Researcher: The target is ribonuclease P protein component 1 from Euryarchaeota.

Target sequence: MSARKILAVLRSGIIGKEVEVLASPDPSLIGVRGEVIDETRKTLKILRGSKAVVLAKENVVLLIDGLRVDGKLLLGRPEERLKKRYRI

Starting nanobody, numbered sequentially along the chain: QVQLVESGGGLVQAGGSLRLSCAASGRIDSDAFVGWFRQAPGKEREFVAVVKLSTGITDYAHSVKGRFTISRDNAKNTVYLQMNSLKPEDTAVYYCAVKEANLDAGDWQYWGQGTQVTVSS

The two are predicted to dock like this:
């Protein structure tokens, strides 16, 4: 599993992607899965059925496209992430 | 209905190693998560490690990263926690738990009885 695949996720918009919580300070969130319907600099909103869940990017580790993505890497908007240098 | 049995706990000197096992009886959805949690006396239960059974993808609490490894053996319906470089701060009752991936936020569904790990200095 390459850093290049993770970089592609970080540098694209993730609205419309299915994500699943792998880790959270609140373990009750582990396994919550849904489609990203909105994104701010610090949060993701995902839709699970008819219920929306807001995730703080800095607090979660996500499964996206079969990849483990630390939510801190997703901080900021997609256009900001295009300019970032990542050490992954 | 799933029952979980932890084993492998005990007394060990600081710097030592233990391997915990979590054997499941019954069917666990391959899309489920298995986690290890621990609780020291007077403290809240805390997350230690998790694996998604279908993919083998894992994550760890910062306090154990690099020292602990969670692994699975789906054929034996068992999840392990290899604990290396143990510290007195790792002393706790260790629990395994299962959460199915299709649930909303909420409690983990199945819990073991716990196994005591004591690390002496």

Modeller: All structures and binding effects here are computed, not measured.

Researcher: Do K99A and W108Y together give the nanobody better affinity than it has at the start?

Modeller: No, predicted affinity is poorer. In CDR3, K99 hydrogen-bonds to the backbone of target S28 and I30, W108 to that of target P27, and both lie against target I30. Alanine cannot supply lysine's bonds, but the mutant has no reliable pose and neither mutation can be blamed individually. The starting design remains our reference.

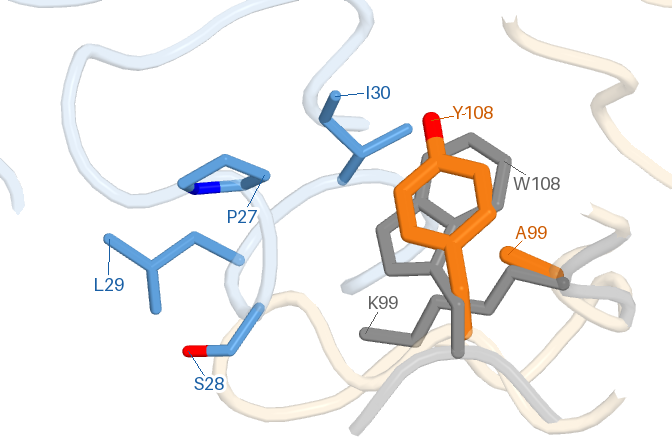
K99A and W108Y, overlaid on the earlier pose near target P27, S28, L29 and I30, with old side chains gray, new ones orange and target residues blue. Throughout, dashed lines are the polar contacts of just the one model drawn; a bond that most other predictions lack is treated as absent in the text.

Researcher: Say whether F33L raises binding.

Modeller: It doesn't; it lowers predicted binding. The binder's F33, in CDR1, rests against target E20, L22, I30, G31 and L63. With leucine, the complex cannot be placed with confidence. I infer that this largely hydrophobic patch suits a broad, flat ring better than a smaller, branched side chain.

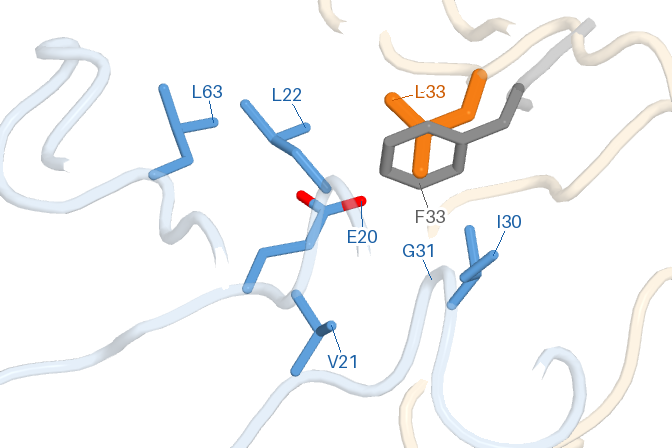
F33L beside target E20, V21, L22, I30, G31 and L63.

Researcher: Does combining D59N and D104E weaken or strengthen binding?

Modeller: It weakens it in the prediction. D59 in CDR2 forms a salt bridge with target R68 and touches target L22, A23 and V61, while D104 in CDR3 pairs with target R48. Asparagine removes one charge and glutamate extends the other's reach. Either might matter, and no dependable pose emerges.

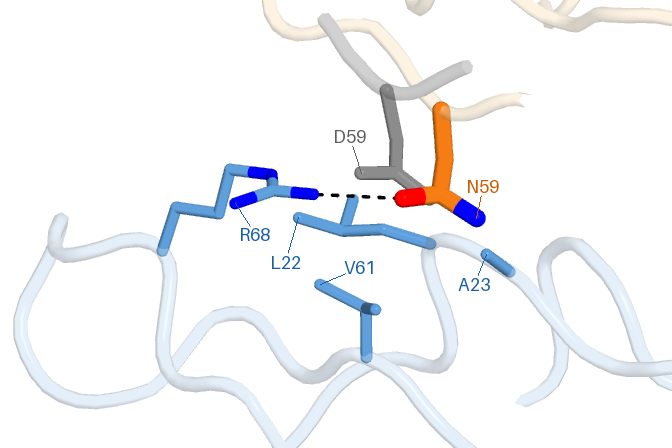
D59N with target L22, A23, V61 and R68.

Researcher: Would F33L with K52S leave the nanobody binding any differently from the reference?

Modeller: Yes, it is expected to bind more weakly. Besides losing the ring, it gives up the salt bridge from K52 in CDR2 to target E20, and its placement is uncertain. F33L is already unfavourable alone, so this says little about serine.

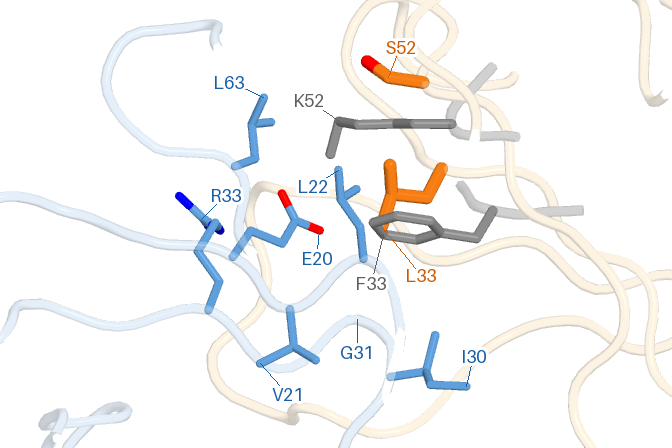
F33L and K52S near target E20, L22, I30, R33 and L63.

Researcher: Characterise the effect of D107F.

Modeller: Unfavourable: modelled binding suffers. D107 in CDR3 has no persistent contact with the target in the reference, and the phenylalanine mutant yields no trustworthy pose. The contacts don't explain this loss.

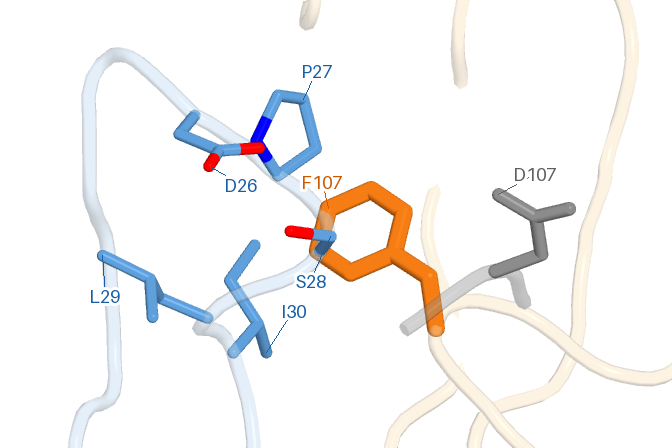
D107F superimposed on the earlier pose beside target D26, P27, S28, L29 and I30.

Researcher: Does W108Y alone improve on the reference's affinity?

Modeller: No, computed affinity is poorer. Tyrosine replaces the indole that bonds to the backbone of target P27 and covers target I30. It may fit this arrangement less well, though the pose is too uncertain to tell. The earlier double mutant therefore gives no separate verdict on K99A.

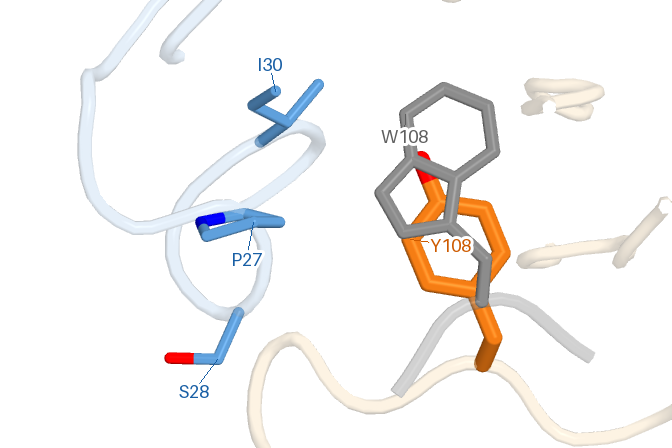
W108Y next to target P27, S28 and I30.

Researcher: Does K52D raise binding?

Modeller: It doesn't; predicted binding falls. The binder's K52 pairs with target E20 but also sits near the positive target R33. Aspartate would remove that repulsion while setting an acid against an acid. No convincing pose results, and I infer that complementing target E20 matters more.

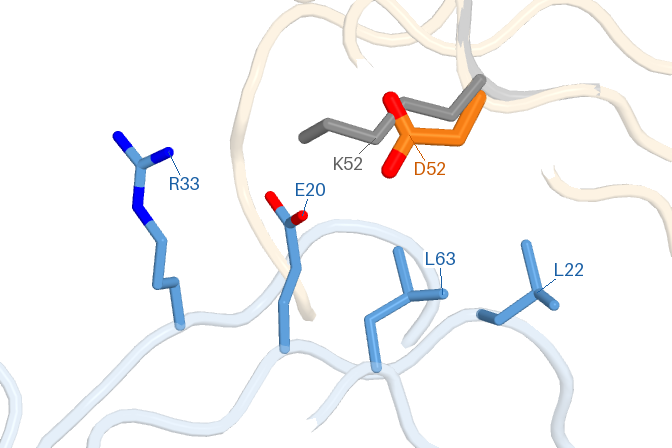
K52D placed on the earlier pose among target E20, L22, R33 and L63.

Researcher: Does L103A weaken or strengthen binding?

Modeller: It strengthens it, according to the prediction. This CDR3 residue hydrogen-bonds to target R48 through its own backbone, so alanine keeps the bond. The leucine's bulk seems unnecessary, although the unchanged contact doesn't explain the gain. This mutant becomes the reference.

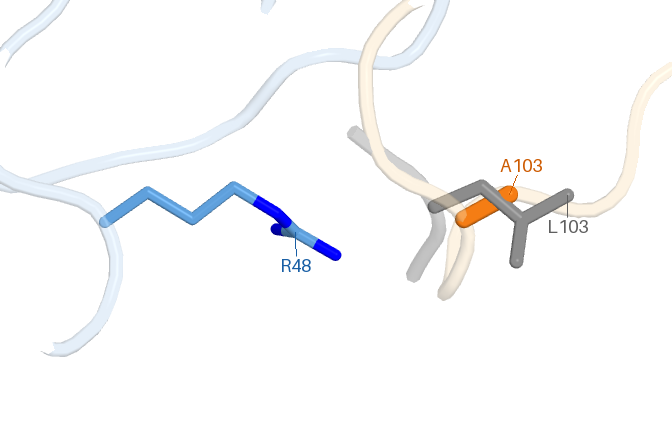
L103A beside target R48.

Researcher: Would adding T58S make any difference?

Modeller: Yes, the nanobody is expected to bind more strongly. T58 in CDR2 makes a backbone hydrogen bond to target R68, whereas serine only grazes target L22 and R68. Losing the methyl branch might let the strand settle differently, but the contacts offer no clear reason. T58S joins L103A in the reference.

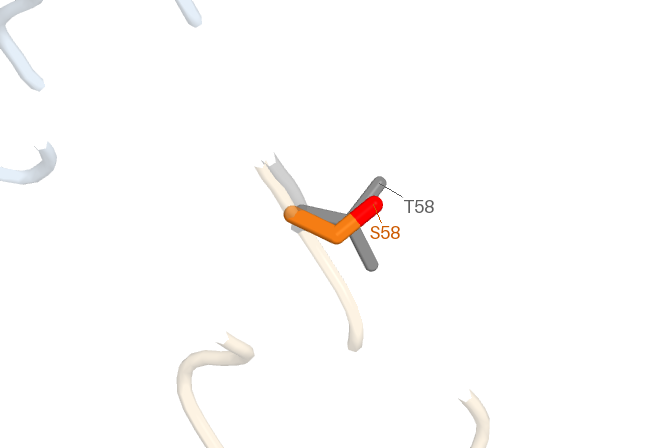
T58S, with no target residue near enough to be drawn.

Researcher: How would you characterise I57D together with W108R?

Modeller: Highly favourable: predicted binding improves greatly, and the pose shifts. In CDR2, I57 lies against target L63 and R68, while aspartate keeps only the contact with L63. R108 has no lasting target contact, so the tryptophan's hold on target P27 and I30 goes.

Elsewhere, framework F37 gains target I30, framework F47 moves from target I30 to A23, and V50 in CDR2 also reaches A23. Binder D31 loses its salt bridge to target R33, and binder F33 leaves target L63. The new seating may account for the gain, but neither mutation can be credited alone. Both enter the reference.

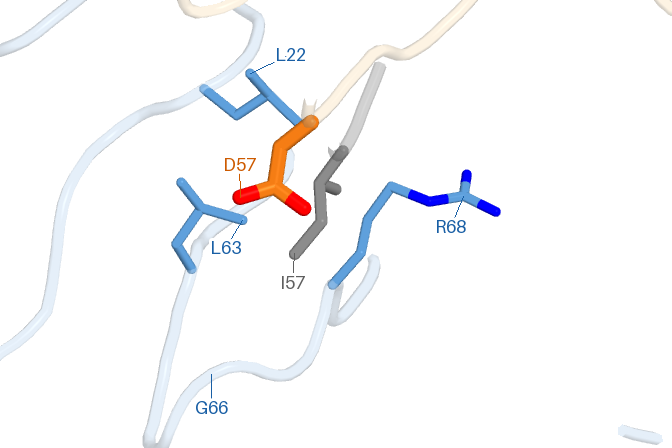
I57D near target L22, L63, G66 and R68.

Researcher: Does K52R give better affinity than this reference?

Modeller: No, predicted affinity is about equal. Arginine preserves the salt bridge to target E20 but brings its charge close to target R33. Binder F47 trades target A23 for P25, binder F33 loses target E20, and binder F37 loses target I30. Either basic side chain appears to serve, and lysine stays.

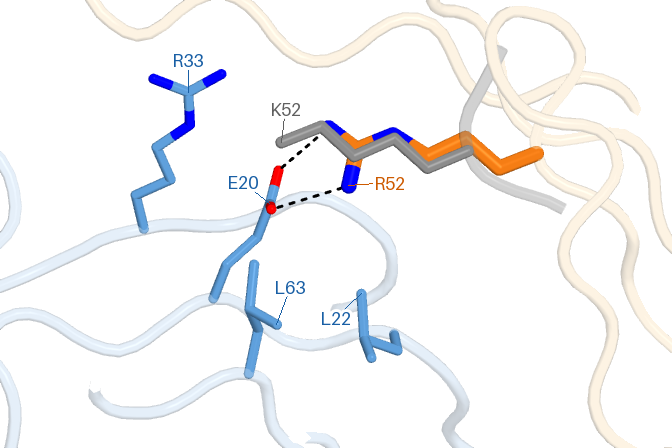
K52R with target E20, L22, R33 and L63.

Researcher: Say whether V50G raises binding.

Modeller: It doesn't; it lowers predicted binding sharply. The binder's V50 nestles against target L22 and A23, and with glycine no credible pose is found. Removing the side chain probably leaves a hydrophobic gap and may also loosen the strand.

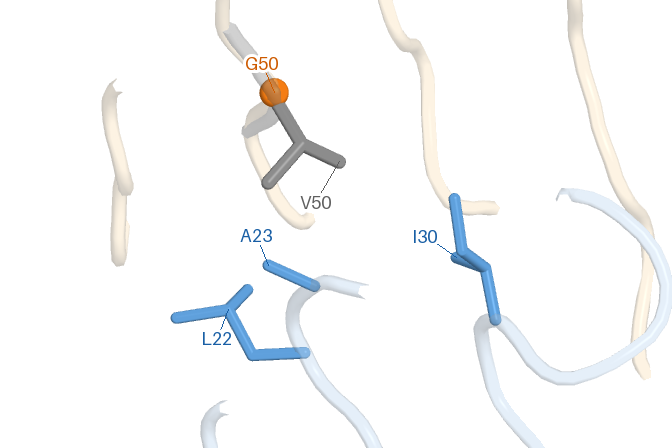
V50G overlaid on the earlier pose near target L22, A23 and I30.

Researcher: Does D59L weaken or strengthen binding?

Modeller: It weakens modelled binding greatly. Leucine still touches target L22, V61 and R68, but loses target A23 and the aspartate's salt bridge to R68. Binder D57 takes over that bridge, S58 bonds to R68 through its backbone, and Q109 reaches target P27. However, binder V50 comes away from target L22 and A23, and F37 from target I30. I infer that the small acid at 59 both pairs with the arginine and lets its neighbours sit close. That also fits the mutant containing D59N.

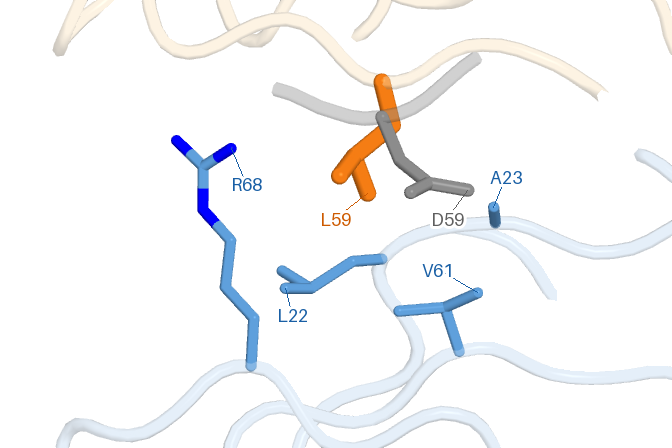
D59L among target L22, A23, V61 and R68.

Researcher: Would F33R in the binder change how it binds?

Modeller: Yes, it is predicted to bind far more weakly. The phenylalanine now covers target E20, L22, I30 and G31. Arginine could in principle pair with E20, but no reliable pose appears. A flexible, charged side chain is probably a poor substitute over the hydrophobic part of this patch.

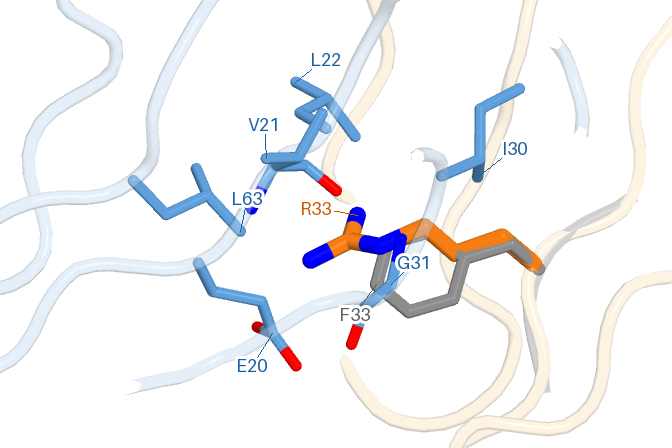
F33R superimposed on the earlier pose beside target E20, V21, L22, I30, G31 and L63.

Researcher: Characterise the effect of F33V with D57V.

Modeller: Very unfavourable: computed binding suffers badly. Binder V33 only brushes target E20, I30 and G31 and no longer reaches L22, while V57 touches target L63 as aspartate does. Binder D31 regains its salt bridge to target R33 and K52 leans on target E20 and L63, but V50 loses target A23. The missing ring is a plausible cause, although D57V may contribute.

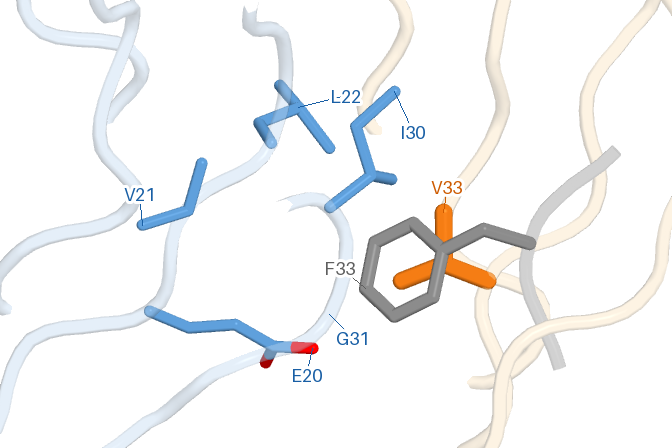
F33V near target E20, V21, L22, I30 and G31.

Researcher: Does F33L give better affinity when made in the current reference?

Modeller: No, predicted affinity is far poorer. Leucine again replaces the ring lying on target E20, L22, I30 and G31, and again the pose is unresolved. The preference for phenylalanine apparently survives the shift in seating.

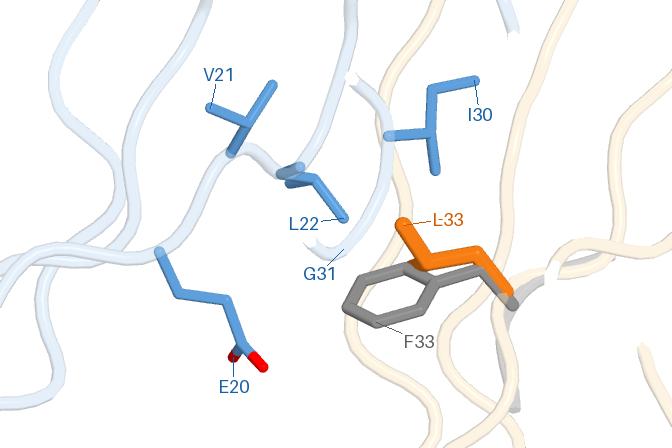
F33L placed on the earlier pose beside target E20, V21, L22, I30 and G31.

Researcher: Which design is best overall?

Modeller: The one carrying I57D, T58S, L103A and W108R. It is predicted to bind far better than the start, with a confidently modelled interface.

Its sequence is: QVQLVESGGGLVQAGGSLRLSCAASGRIDSDAFVGWFRQAPGKEREFVAVVKLSTGDSDYAHSVKGRFTISRDNAKNTVYLQMNSLKPEDTAVYYCAVKEANADAGDRQYWGQGTQVTVSS

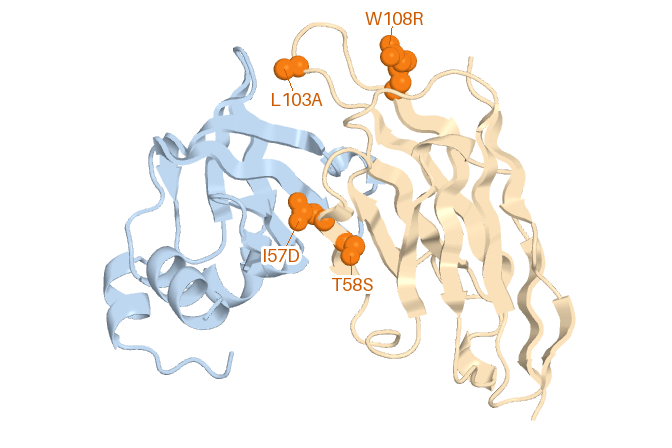
The whole final complex, with the target pale blue, the binder pale orange and side chains that differ from the start as orange spheres.

Researcher: What does this target want from a binder?

Modeller: The predictions favour close hydrophobic cover over target L22, A23 and I30. That means phenylalanine at binder position 33 and a compact nonpolar side chain such as valine at 50, supported by framework F37 and F47. Framework W111 joins F37 against target P27.

Around that patch they favour complementary charges: lysine or arginine at binder 52 for target E20, and aspartate at 59 for target R68. In the final model, binder D107 pairs with target R48 and K99 bonds to the backbone of target S28 and I30, though neither interaction's contribution is isolated. Small residues suit binder 58 and 103, and D57 with R108 is supported only as a pair.

The changes to avoid, on these predictions, are shrinking or charging binder 33, removing the side chain at 50, reversing the charge at 52 and making 59 hydrophobic. Phenylalanine at 107 and tyrosine at 108 are also disfavoured, at least in the starting design.